The site on this SMI1/KNR4 family protein poses a mixed chemical problem. Tryptophans, a methionine and glycine-rich stretches of backbone lie among many glutamates, so a binder has to cover nonpolar surface while accommodating backbone polar groups and negative charge. We start from an 86-residue minibinder that meets the site with two helices. All structures and binding effects here are computed predictions, with nothing measured.

Target sequence: MNEHAFPPALADLAKYGSSSHPEFQMYEEFEAPEETAWWFRLWTGNDEVDGREFRFFCMEGAGGYTGLWLTREGRPLEAQPVVYLGSEGEIAVMASDVGSFLWLLAQGWGPHEVTEEREPGPVDPDLVRIAERNAPGGRREPAAIVRQAREEFPHFTEVIGAMCR

Starting binder: SRLEWRMNRVLRFIEHIDERYDRKKSRLKKRKDNILKERDKLDDDGKKEADEKIEKILEEIPSLKEMFKDMKEYSDERYEEYKKLE

Substitutions are always in the binder, and each variant is compared with the working design, the best one so far.

## Variant 1: R9→H

Binder R9, in helix 1, hydrogen-bonds to the backbone of target W43, T44 and R165 and rests against W43 and G89. If I had to sum up the prediction for R9→H in a word, it'd be better. Histidine keeps the bond to target W43 and lies against W43, E88 and G89, while binder R6 gains a salt bridge to E88. A compact ring may fit here better than a long, flexible arginine. This becomes the working design.

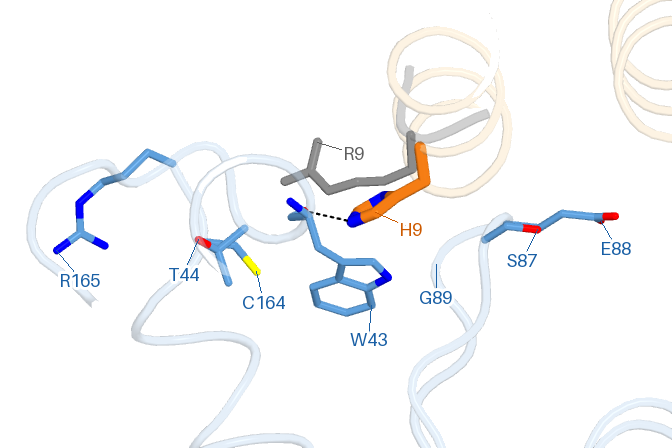
R9→H near target W43, E88 and G89, with the old side chain gray, the new one orange and target residues blue. Here and below, any dashes link polar atoms that lie close in one sampled model; the description keeps to bonds found in a majority of the models.

## Variant 2: S63→N

Binder S63, in helix 2, has no persistent contact with the target. Looking at S63→N, the predicted binding verdict is neutral. Asparagine finds no partner either, which probably explains the indifference, and serine stays.

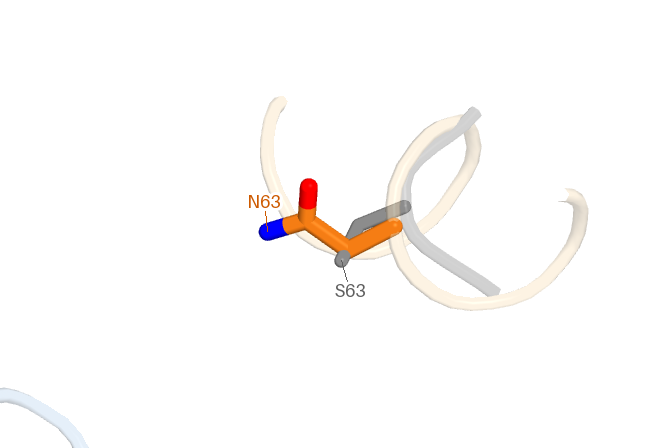
S63→N, with no target residue near enough to draw.

## Variant 3: R12→E + F13→N + R23→A + R78→F

In helix 1, R12 touches target L42, F13 covers target G63 and S87, and R23 lies along target W38 and pairs with E35. In helix 2, R78 pairs with target E88. This mutant's predicted classification is strongly affinity-reducing. N13 and A23 only graze the target, while E12 and F78 keep their neighbors. Lost nonpolar cover and lost salt bridges at 23 and 78 could both contribute. None of these substitutions is kept.

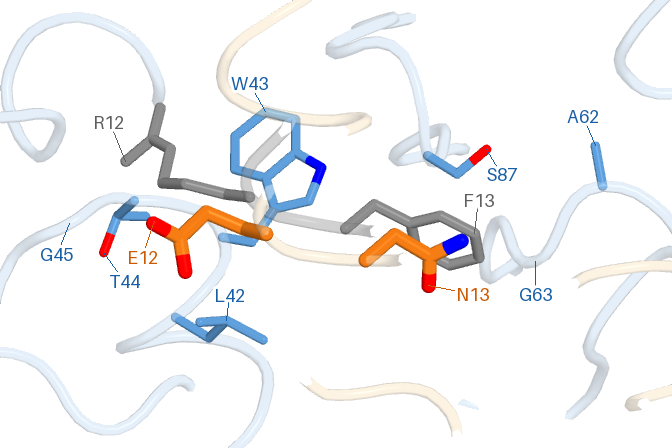
R12→E and F13→N near target L42, G63 and S87.

## Variant 4: H16→N + R23→M + M71→Q + R78→F

Binder H16 touches target L42, and M71, in helix 2, covers target M59, A62 and G63. Binder R23 and R78 pair with target E35 and E88. In short, the prediction is far worse, and the set is dropped. M23 and F78 preserve packing but cannot form salt bridges, Q71 loses target M59, and N16 adds W38. The same arginines go as in variant 3, which makes me suspect charge, though a polar residue at 71 may also cost.

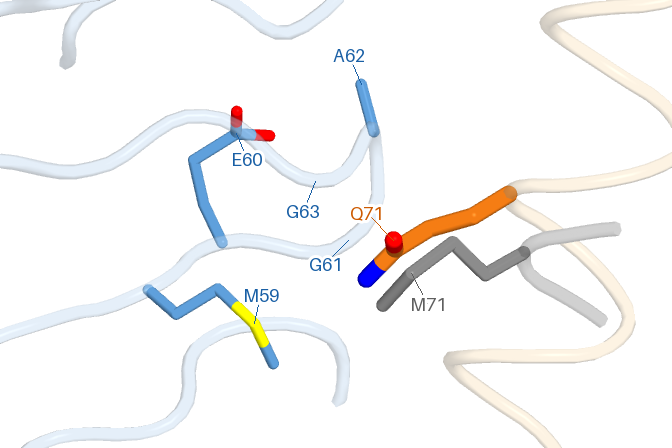
M71→Q beside target M59, A62 and G63.

## Variant 5: R20→P

Binder R20, in helix 1, lies against target W38, W39 and Y65 and hydrogen-bonds to the G63 backbone. For R20→P, the computed verdict is strongly unfavorable. Proline retains only W38, and binder K24 loses its bonds to target E31 and Y65. Lacking an amide hydrogen, proline probably distorts the helix as well as leaving aromatic surface uncovered. Arginine stays.

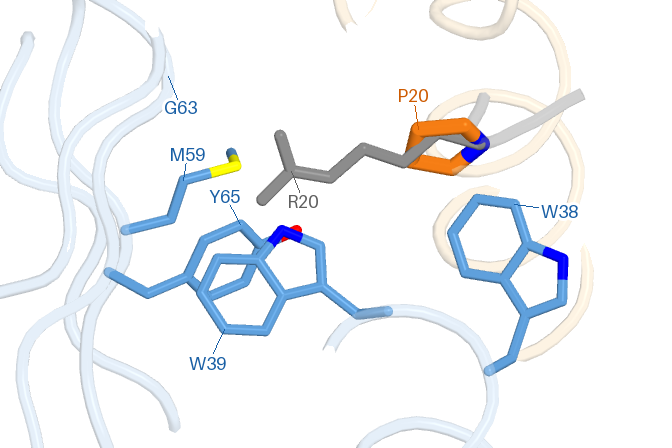
R20→P with target W38, W39, G63 and Y65.

## Variant 6: M67→F

Binder M67, in helix 2, sits against target Q25 and M59. The modelled mutant classifies as affinity-neutral. The ring keeps those partners and also reaches target E23, E60 and G61, so a wider footprint need not bring a predicted gain. The working design is unchanged.

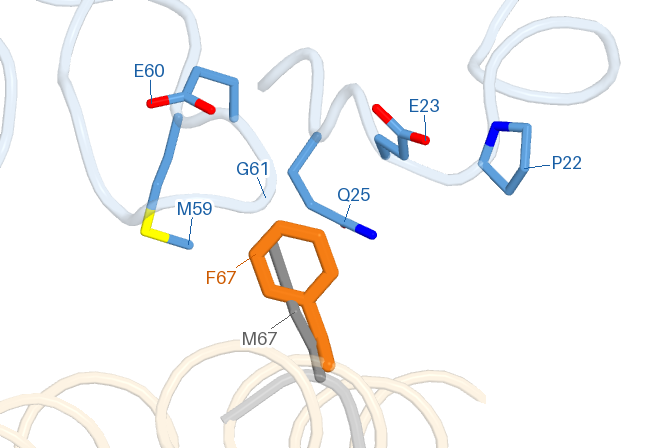
M67→F with target E23, Q25, M59, E60 and G61.

## Variant 7: R12→I + F13→I + K56→R + M67→F

Binder R12 touches target L42, and F13 covers target G63 and S87. In helix 2, K56 forms a salt bridge with target E28, and M67 meets target Q25 and M59. My one word for this prediction would be better. Both isoleucines keep the old partners and add target W39, F67 extends to target E60 and G61, and R56 merely brushes E28.

Since M67→F alone is neutral and position 56 loses its bridge, nonpolar cover of W39 is the likeliest explanation, although no variant isolates it. All four substitutions enter the working design.

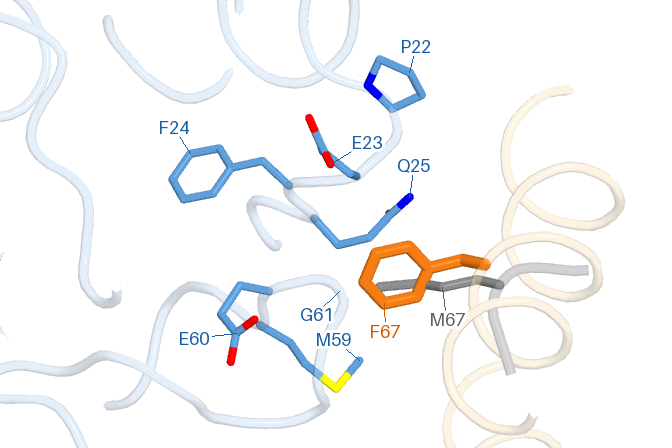
M67→F with target Q25 and M59 through G61.

## Variant 8: H16→N + R20→M + R27→S + F68→L

Binder H16 now touches target W38 and L42, and R20 contacts target W38, W39, M59 and the G63 backbone. Binder R27 pairs with target E34, and F68 rests on target M59. Here the predicted binding verdict is neutral. N16 keeps its neighbors and M20 still covers W38 and M59, but the G63 hydrogen bond and E34 salt bridge disappear, and S27 and L68 hardly reach the target. New hydrogen bonds from binder E19 and K24 to target W38 and Y65, respectively, may compensate. The set is not adopted.

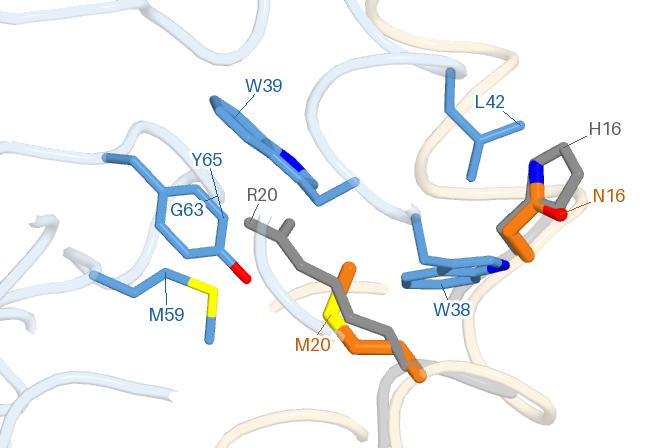
R20→M and H16→N with target W38, W39, L42 and M59.

## Variant 9: H16→N

Binder H16, against target W38 and L42, now changes alone. This mutant is predicted to be affinity-neutral. Asparagine holds those contacts and adds W39, suggesting that the ring is dispensable. Histidine nevertheless stays.

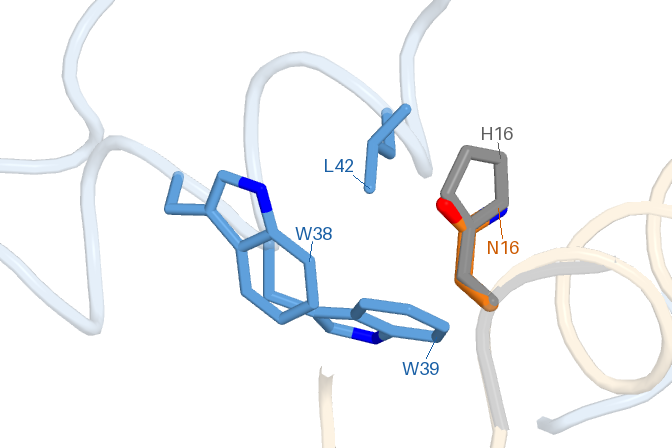
H16→N with target W38, W39 and L42.

## Variant 10: S75→N

Binder S75, in helix 2, just grazes target A62. Summed up in a word, the prediction for S75→N is neutral. Asparagine gains a hydrogen bond to the A62 backbone, which may only repay the cost of displacing water. It is not carried forward.

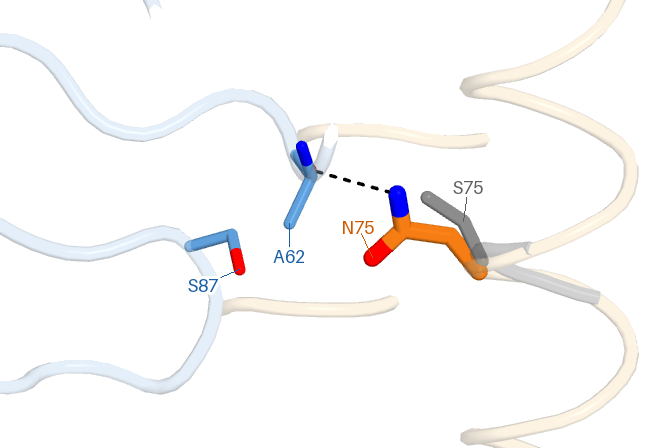
S75→N near target A62 and S87.

## Variant 11: H9→G + R27→E + E60→S + M71→I

Binder H9 bonds to the target W43 backbone, and R27 pairs with target E34. Binder E60 sits near the like-charged target E28, and M71 covers target M59 and G61 through G63. The computed verdict on this set is strongly unfavorable, so it is dropped.

Glycine gives up nearly all of histidine's contacts, and binder W5 loses its hold on target W43, G89 and C164. E27 shifts to target A32, I71 loses target M59 and A62, and S60 has no lasting contact. I suspect positions 9 and 71, especially as glycine also destabilizes helices, but the charge reversal could contribute.

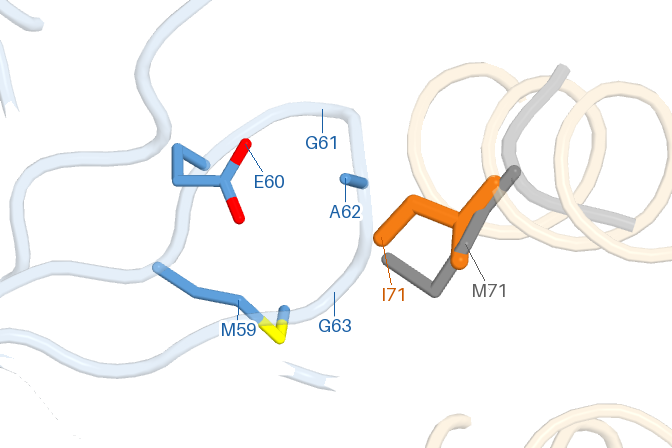
M71→I with target M59, G61, A62 and G63.

## Variant 12: H9→L + Y74→F + R78→E + Y82→Q

Binder H9 bonds to the backbone of target W43. In helix 2, Y74 touches target A62, while R78 and Y82 hold target E88 by a salt bridge and a hydrogen bond. The prediction classes this mutant as strongly affinity-reducing. L9 still packs but cannot make the W43 bond, E78 puts negative charge beside E88, and Q82 scarcely reaches it. F74 keeps A62. Disrupted polar pairing in this region is a plausible cause, though the substitutions cannot be separated. The working design stands.

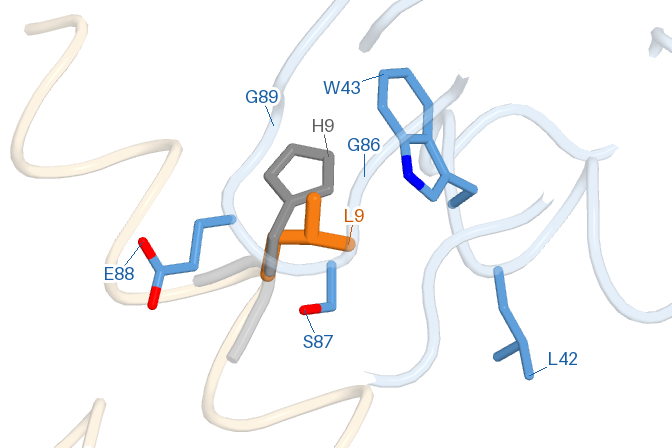
H9→L with target W43, S87, E88 and G89.

## Variant 13: E19→Y

Binder E19, in helix 1, lies against target W38. Put briefly, E19→Y is predicted to be far worse. Tyrosine also touches W38, but binder R23 loses its packing against target E35 and W38, even as binder R20 gains target Y65. The bulky ring may displace R23, a helical turn away, although the contacts hardly explain so large a loss. Glutamate stays.

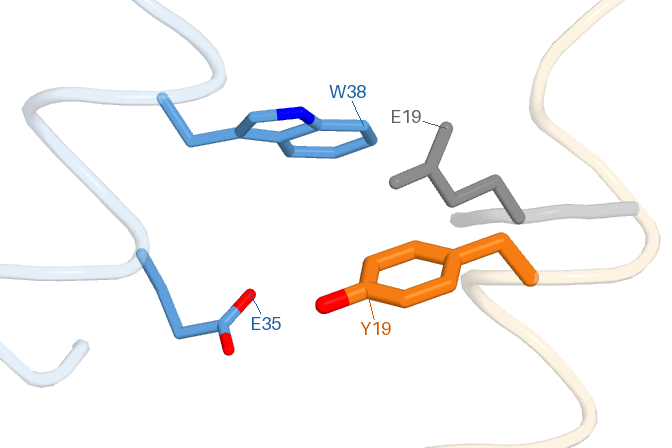
E19→Y with target E35 and W38.

## Variant 14: L3→I

Binder L3, early in helix 1, makes no consistent target contact. Looking at L3→I, the modelled verdict is neutral. Isoleucine likewise stays off the interface, presumably why it matters little, and leucine is retained.

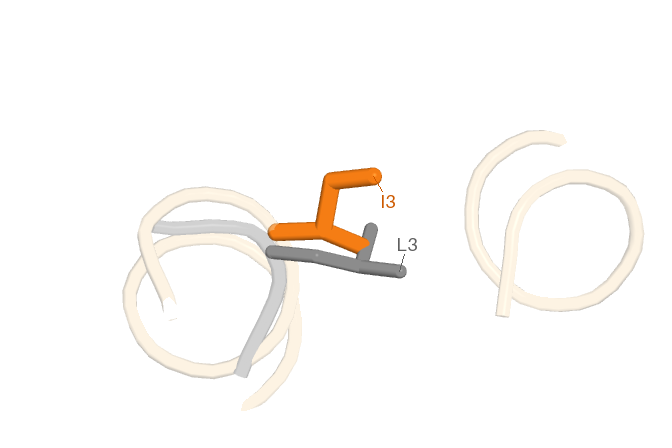
L3→I, with no target residue within drawing distance.

## Variant 15: V10→L

Binder V10 touches target E88 and shares a main-chain hydrogen bond with target S87. The computed classification for V10→L is affinity-neutral. Leucine keeps E88 but loses that bond, which suggests the bond is not essential. Valine stays.

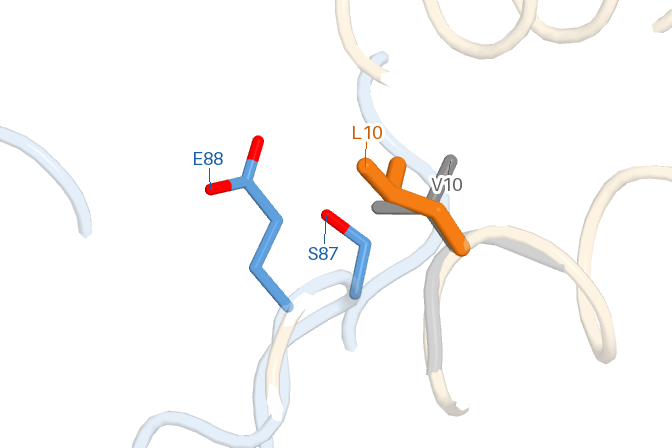
V10→L with target S87 and E88.

## What this target wants

The best design by prediction is variant 7, which improves on the start with R9→H + R12→I + F13→I + K56→R + M67→F.

Final binder: SRLEWRMNHVLIIIEHIDERYDRKKSRLKKRKDNILKERDKLDDDGKKEADEKIERILEEIPSLKEFFKDMKEYSDERYEEYKKLE

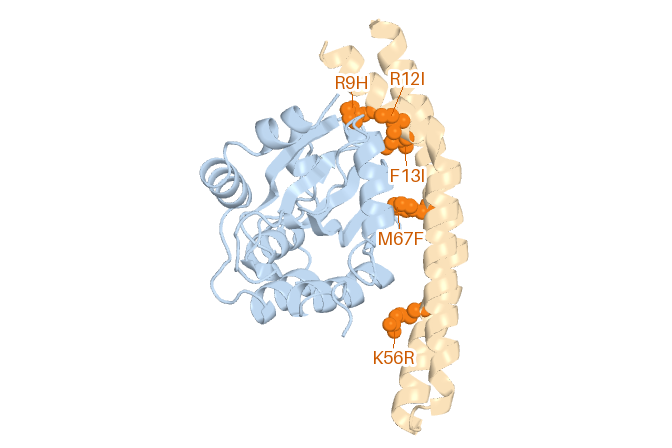
The final complex, with the target pale blue, the binder pale orange and side chains that differ from the start as orange spheres.

The predictions favor nonpolar cover flanked by partners for the glutamates. On helix 1, they favor histidine at 9, a compact donor to the target W43 backbone and the only improvement traced to a single substitution. Binder W5 packs alongside it, and isoleucines at 12 and 13 probably help by covering target W39. Position 20 appears to need a long side chain across target W38. On helix 2, M71, F67 and F68 cover target M59, and both sets that replace M71 fare badly.

Around this core, binder R23, K24, R27 and R78 pair with target E35, E31, E34 and E88, respectively. The case for positive charge is strongest at 23 and 78, though it rests on combined substitutions. Binder positions 3, 10, 16, 63, 67 and 75 tolerate the single changes tried. The predictions argue directly against proline at 20 and tyrosine at 19, and more tentatively against losing the donor at 9, making 13 polar or placing an acid beside target E88.